The target was TsaB, the tRNA (adenosine(37)-N6)-threonylcarbamoyltransferase complex dimerization subunit type 1, from unclassified Alphaproteobacteria.

Target sequence: MKILAIDVSVRGCAAAFWDSQTETGHTLFEDTDRGQAERLIPMIEELMSEAECPLSSLEAIAVTRGPGSFTGVRIGLATARTLAMALNIPVLGFSTLDLISMKGSDQQDLLVIIDTKRGDYYGQIYGSSKREARIYSKEEVESWSGQVMCDEVPDVLLLAKQAASLKKDQWPQYPATPLYLRDAETSKPKNPFPAMIVETHT

Starting minibinder sequence: MDFEKLFTEEDRKIFEEFQKKHPELKMSIGDLGEFLMGQNLEDEEAEELLKEFVEIVRRSKSKKMFNYLLKILTKVLKEFEEEMEQ

Modelled complex:
Amino acid sequence: MKILAIDVSVRGCAAAFWDSQTETGHTLFEDTDRGQAERLIPMIEELMSEAECPLSSLEAIAVTRGPGSFTGVRIGLATARTLAMALNIPVLGFSTLDLISMKGSDQQDLLVIIDTKRGDYYGQIYGSSKREARIYSKEEVESWSGQVMCDEVPDVLLLAKQAASLKKDQWPQYPATPLYLRDAETSKPKNPFPAMIVETHT
Amino acid sequence: MDFEKLFTEEDRKIFEEFQKKHPELKMSIGDLGEFLMGQNLEDEEAEELLKEFVEIVRRSKSKKMFNYLLKILTKVLKEFEEEMEQ
């Protein structure tokens, strides 16, 4: 199964190609604070050229859905969803926190956090006491006595491998939509289109 | 916009069917793609309309139209990124 994976959710811009039949993979990562939007499509094209595979050979796209950088998560999701539409393939969204946790030890309880840049953290506890993702205060993090992973970047090749391991009946559990942990991030648009329609070339 | 010079007559016919179905969207083909991709990705009606537009590009099997789609996606996301930096 040939999979493209995308992450823009914490920092930088990352893409991976994975072929589960040949067990071969390629990755690209650029650690940039800005300009991810300009770099993502060119990186994907470079990645696919290195893999010697056309985009039309892809069978699914996997993308991180957050939580994380508001702008970065949306760049990644919009790119993944639009490519999947254009290629007529599924798009699968993965929790950024879940992917980061897979880089840690599974022998003890782990707190994975991402700085919100607003004085608190997106966070989730993993291990025998696994809990739902939520906002953690600075005090809650400081009082945590177990292992902590802070502001790690998810492994985009691991993302592709996770997506390749899913059966089709599991896909509805992986929507490619933003994962919100604050009420302010969950508002629905009220007006689907601007009222203004401009006739430009008649 | 020179986008129209990238499209074959077949490409134009494909988009004319979309425009007939959505007469409220009185835009050139180039402006329409940019407009649809600029909508909020959480807006279900905008997402469905974008999906319909992109499926027309897919069914055309035109490499030119696919590359055009990628260019406008990058442009729209760059503008979004710049707006969030203010």

Every structure and every verdict on binding given here came from computation, not from experiment.

The first candidate changed Met84 to Leu, in the binder's fourth helix, and was expected to bind more weakly than the starting design, which served as the reference. Both side chains rested against the target's Phe70 and Thr71. Elsewhere, binder Phe35 reached target Pro192, while binder Gln39 left target Phe193. The flexible methionine may have fitted the site better than branched leucine, although the contacts did not settle the matter. The mutation was dropped.

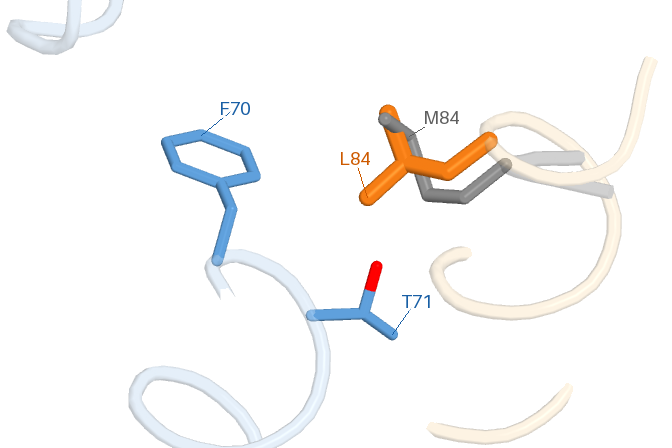
Met84 to Leu beside target Phe70 and Thr71, with the old side chain in gray, the new one in orange and target residues in blue. Here and below, any dashes link polar atoms that lie close in one sampled model; the text follows the consensus of the predictions, so the two can differ.

Modeling suggested that Glu81 to His, on the same helix, greatly loosened binding. The glutamate had hydrogen-bonded to the backbone of target Gly35, Gln36 and Ala37, where a loop enters a helix, and had also touched Thr71 and Ile75. With histidine, the binder could not be placed reliably. A carboxylate suits the exposed amide groups at the start of a helix, and a largely neutral ring probably could not take over that role. Glu81 stayed.

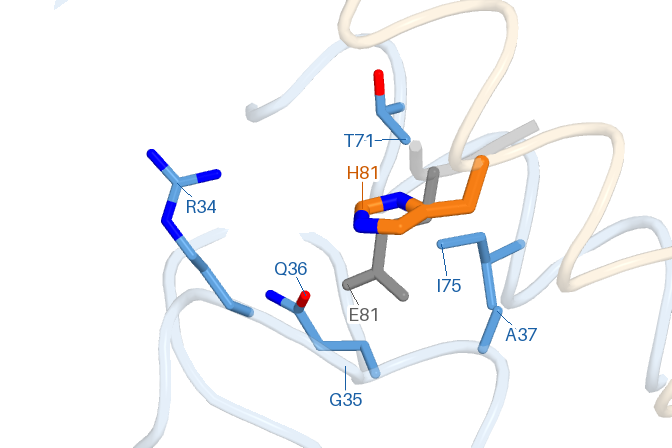
Glu81 to His with target Arg34, Gly35, Gln36, Ala37, Thr71 and Ile75.

Computationally, the candidate carrying Ala46 to Met, in the third helix, bound less favorably than the reference. Alanine had lain against target Phe193, whereas methionine found no lasting partner on the target. The binder shifted, its Glu47 reaching target Pro194 and Ala195, but its Gln39 and Asn40 lost their contacts and its Leu41 lost a backbone hydrogen bond to target Arg81. The position appeared to have little room for a longer side chain, and alanine was retained.

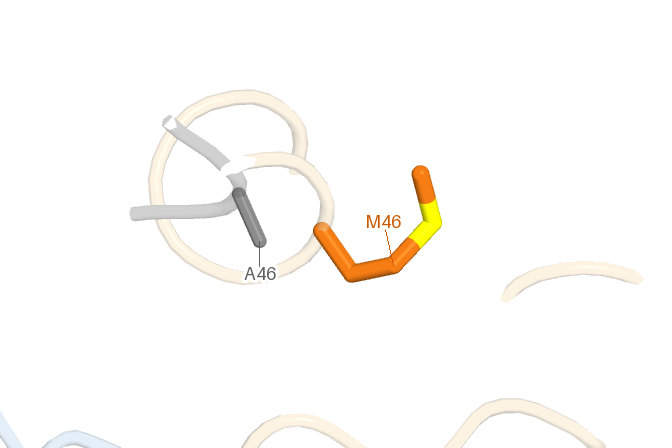
Ala46 to Met, with the old binder laid onto the new pose and no target residue near enough to draw.

Phe66 to Tyr, in the fourth helix, was predicted to be roughly neutral for binding. Phenylalanine had occupied a hydrophobic patch formed by target Leu55, Ala86 and Leu87. Tyrosine kept only Ala86, and binder Gln39 parted from target Phe193. The shared aromatic ring may have been enough to maintain the fit despite the polar hydroxyl. With no advantage gained, the reference was unchanged.

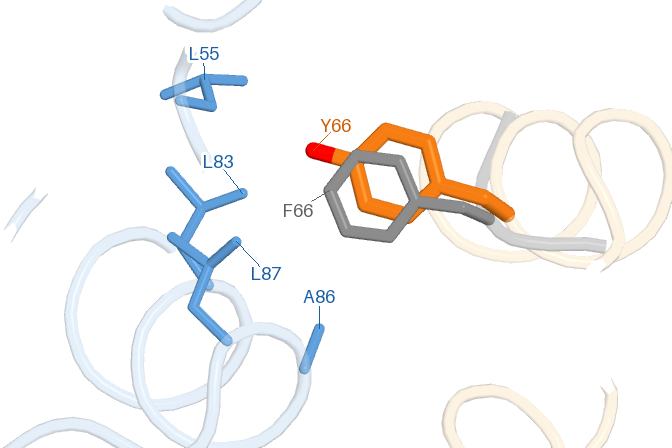
Phe66 to Tyr with target Leu55, Leu83, Ala86 and Leu87.

Asn40 to Pro, in the second helix, was expected to weaken binding sharply. Asparagine had met Pro189 in a target loop, while proline only grazed Lys188. The binder moved, losing the hydrogen bonds from its Leu41 backbone to target Arg81 and from its Glu42 to target Tyr180, along with the contact between its Gln39 and target Phe193. Proline restricts the backbone, and in this arrangement it probably pulled its neighbors out of position. The candidate was set aside.

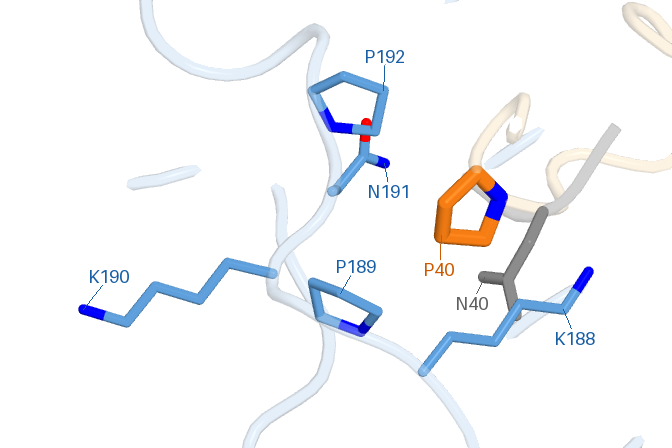
Asn40 to Pro beside the target loop from Lys188 to Pro192.

The model indicated that Phe66 to Ala made binding much looser than in the reference. With the ring removed from the patch at target Leu55, Ala86 and Leu87, no dependable binding arrangement emerged. Taken with the tolerance of tyrosine, this suggested that the site needed a large, probably aromatic side chain, whose bulk a methyl group could not supply. Phe66 was kept.

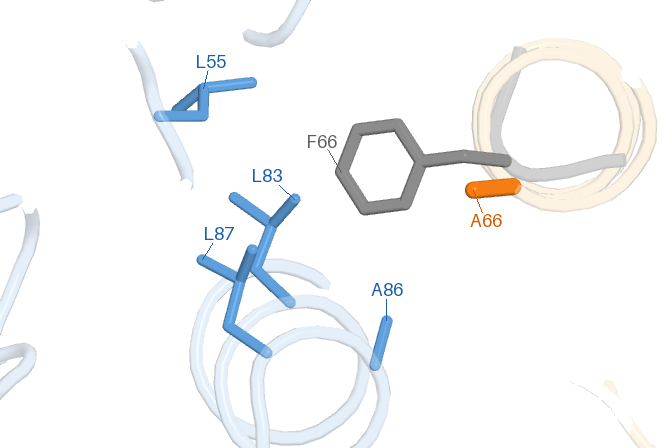
Phe66 to Ala with target Leu55, Leu83, Ala86 and Leu87.

In the computed complex, the binder with Thr74 to Met, in the fourth helix, bound far less favorably. Threonine had only brushed target Ala37, Glu38 and Ile41. Methionine pressed against target Glu38 and Pro42, but the binder was displaced, and its Phe35 and Asn40 came away from target Phe193 and Pro189. The backbone bond from binder Leu41 to target Arg81 also broke. The added length seemed to cost more across the interface than it earned locally, and the mutation was not adopted.

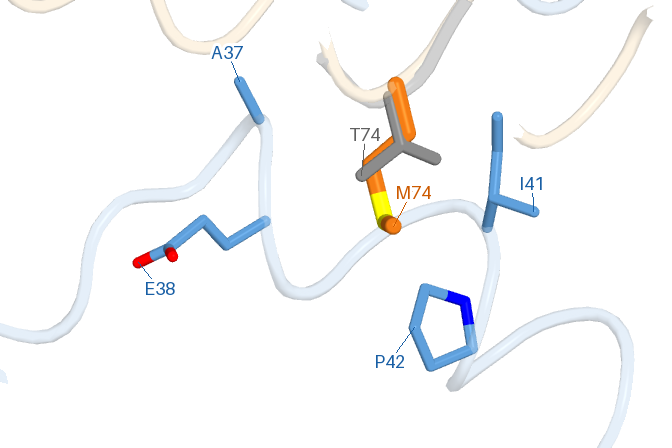
Thr74 to Met with target Ala37, Glu38, Ile41 and Pro42.

Applied to the third helix, Arg58 to Gln was predicted to be strongly detrimental. Arginine had reached both Ala86 and Asn88, where a target helix gives way to a loop, but glutamine reached only Asn88. The binder repositioned, and its Gln39 and Asn40 lost target Phe193 and Pro189. Arginine had formed no salt bridge with the target, so its length may have mattered, but the local change hardly explained so large a penalty. Arg58 remained.

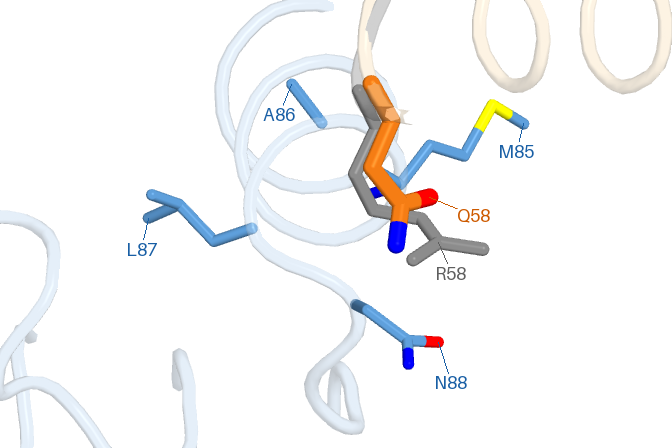
Arg58 to Gln with target Met85, Ala86, Leu87 and Asn88.

Glu34 to Arg, in the second helix, was expected to improve binding greatly. Glutamate had made no persistent contact, whereas arginine lay against target Phe193. The binder settled differently: its Phe35 and Gln39 left Phe193, and its Asn40 left Pro189. Gln39 now touched Ala78 and hydrogen-bonded to Thr82 on a target helix. A long, positively charged side chain can pair well with an aromatic ring, so the gain plausibly came from that pairing together with the reseated second helix. This candidate became the reference.

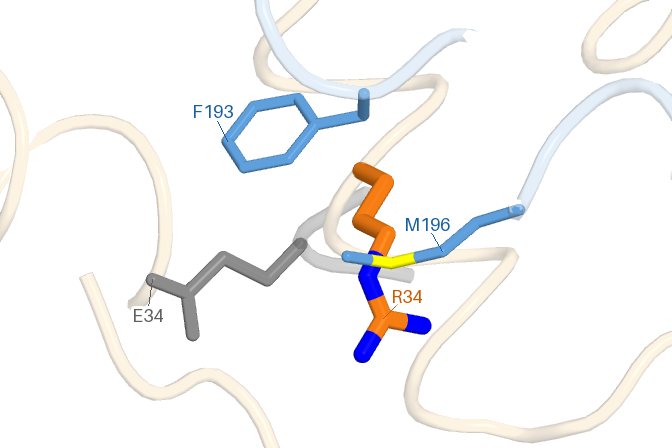
Glu34 to Arg with target Phe193 and Met196, the old binder laid onto the new pose.

According to the modeled complex, Leu73 to His, in the fourth helix, loosened binding severely relative to the new reference. Leucine had rested on target Thr82. Histidine kept that contact, added Ala78 and Thr79, and hydrogen-bonded to Thr79, while binder Gln39 lost its own contact with Ala78. Burying a polar ring probably cost more than the hydrogen bond repaid, and the ring may have crowded Gln39. Leucine was retained.

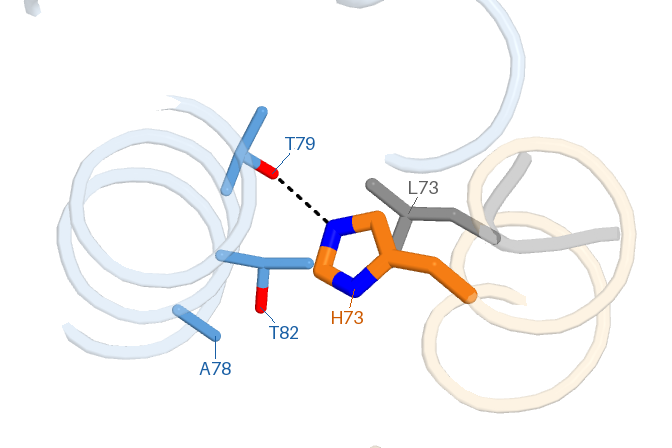
Leu73 to His with target Ala78, Thr79 and Thr82.

By calculation, the candidate carrying Gln39 to Glu, in the second helix, bound much less favorably than the reference. Glutamine's contact with target Ala78 and its hydrogen bond to Thr82 vanished, and glutamate held nothing steadily. As the binder shifted, its Glu47 lost a salt bridge to target Arg81 and its Glu42 left target Pro178. Because the two side chains are nearly the same shape, the likely cause was the added charge or the loss of the amide as a hydrogen-bond donor. Gln39 was kept.

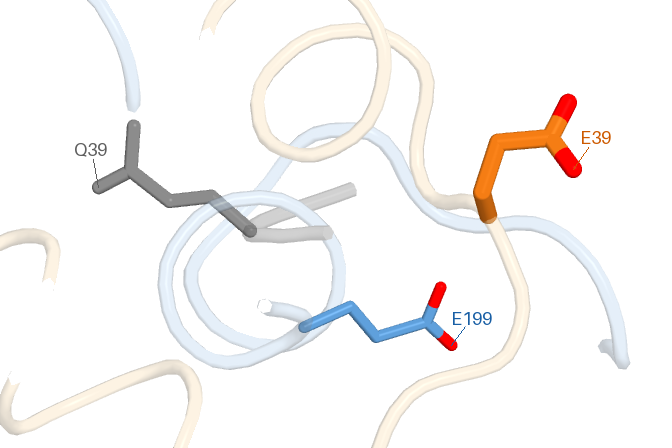
Gln39 to Glu with target Glu199, the old binder laid onto the new pose.

Applied to the reference that now contained Arg34, Asn40 to Pro was predicted to be beneficial for binding. Here asparagine had only skimmed target Arg74, Ile75 and Ala78, and proline sat against Arg74 and Ala78. Binder Gln39 moved its hydrogen bond from target Thr82 to Arg81, binder Leu41 reached target Asn191, and binder Leu70 reached target Leu83. The same mutation had been heavily penalized when position 40 faced the target's loop. Arg34 had since brought it beside a helix, where a compact nonpolar ring apparently fitted. The candidate became the reference, carrying both mutations forward.

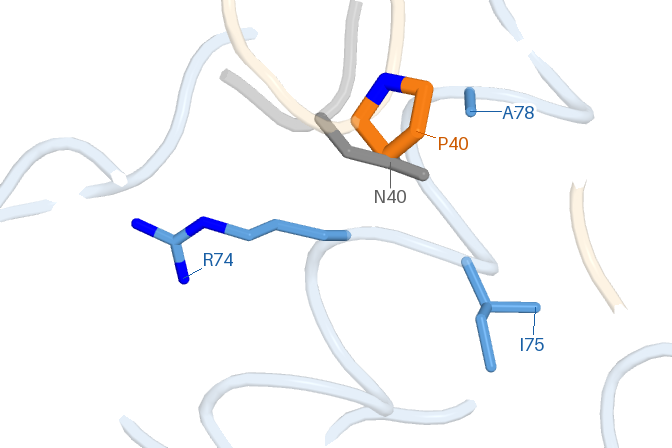
Asn40 to Pro with target Arg74, Ile75 and Ala78.

Leu70 to Lys, in the fourth helix, was expected to weaken binding drastically. Leucine had nestled against target Ile41 and Leu83, and the lysine variant yielded no trustworthy placement of the binder. A charged amine would have had to give up its surrounding water to enter this hydrophobic site, which probably accounted for the result. Leu70 stayed.

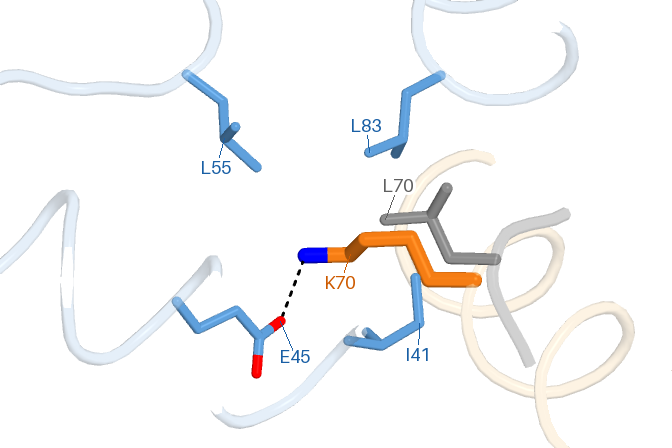
Leu70 to Lys with target Ile41, Glu45, Leu55 and Leu83.

The predicted complex suggested that Ala46 to Leu, in the third helix, loosened binding substantially. Neither residue made steady contact with the target, yet the binder moved. Its Leu77 gained target Ala37 and Ile75, while its Met1 and Phe3 lost target Phe193 and its Gln39 lost Ala78. As with methionine, extra bulk may have disturbed the binder's own packing and altered the surface it presented. Alanine was again retained.

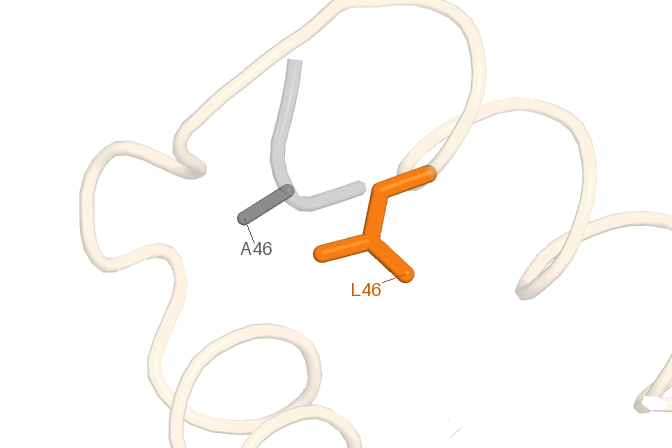
Ala46 to Leu, with the old binder laid onto the new pose and no target residue close enough to show.

Computationally, the binder carrying Leu77 to Ile, in the fourth helix, bound far less favorably than the reference. Leucine had touched target Ala78, whereas isoleucine met Ala37 and Ile75. In the altered arrangement, binder Leu73 gained target Thr79, but binder Met1 and Phe3 left Phe193 and binder Gln39 left Ala78. The isomers are similarly hydrophobic, so isoleucine's branching close to the backbone probably spoiled the fit. The mutation was dropped.

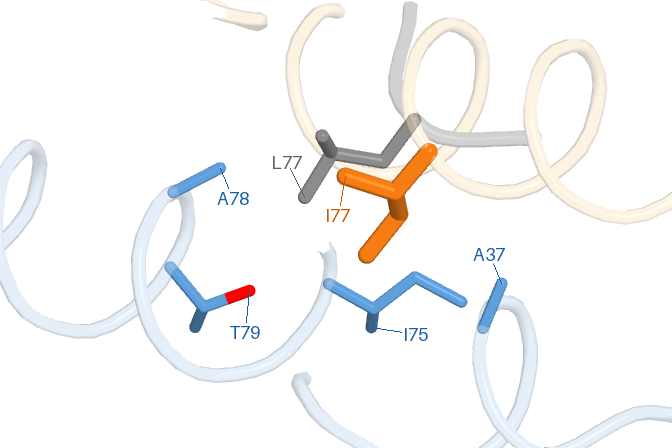
Leu77 to Ile with target Ala37, Ile75, Ala78 and Thr79.

The best design overall combined Glu34 to Arg with Asn40 to Pro. It was predicted to bind far better than the starting design, and its interface was modeled with confidence.

Final minibinder sequence: MDFEKLFTEEDRKIFEEFQKKHPELKMSIGDLGRFLMGQPLEDEEAEELLKEFVEIVRRSKSKKMFNYLLKILTKVLKEFEEEMEQ

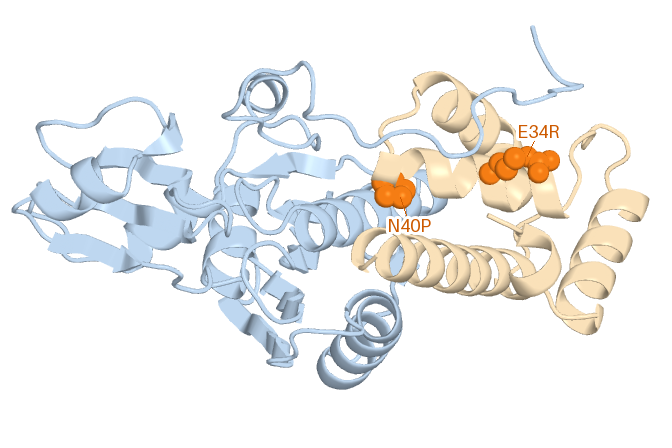
The whole final complex, with the target in pale blue, the binder in pale orange and the side chains that differ from the start as orange spheres.

For this target, the predictions favored a binder whose fourth helix presented closely fitted hydrophobic side chains. They called for a large aromatic residue at binder position 66 against target Leu55, Leu83, Ala86 and Leu87, and leucines at 70, 73 and 77 against target Ile41 and Leu83, Thr82, and Ala78, respectively. Methionine was preferred at 84, beside target Phe70 and Thr71. Among polar residues, they favored Glu81 for the target backbone from Gly35 to Ala37, a neutral amide at 39 and arginine at 58. Binder Glu42 and Glu47, though never varied, formed salt bridges to target Arg74 and Arg81.

The predicted gains came from arginine at binder position 34, which lay against target Phe193 and Met196 in the final model, and from proline at 40, which helped only with Arg34 in place. The predictions disfavored enlarging binder positions 46 or 74, removing the ring at 66, putting histidine at 73 or 81, introducing charge at 39 or 70, and exchanging leucine for isoleucine at 77. New local contacts were not enough when the binder lost its seating elsewhere.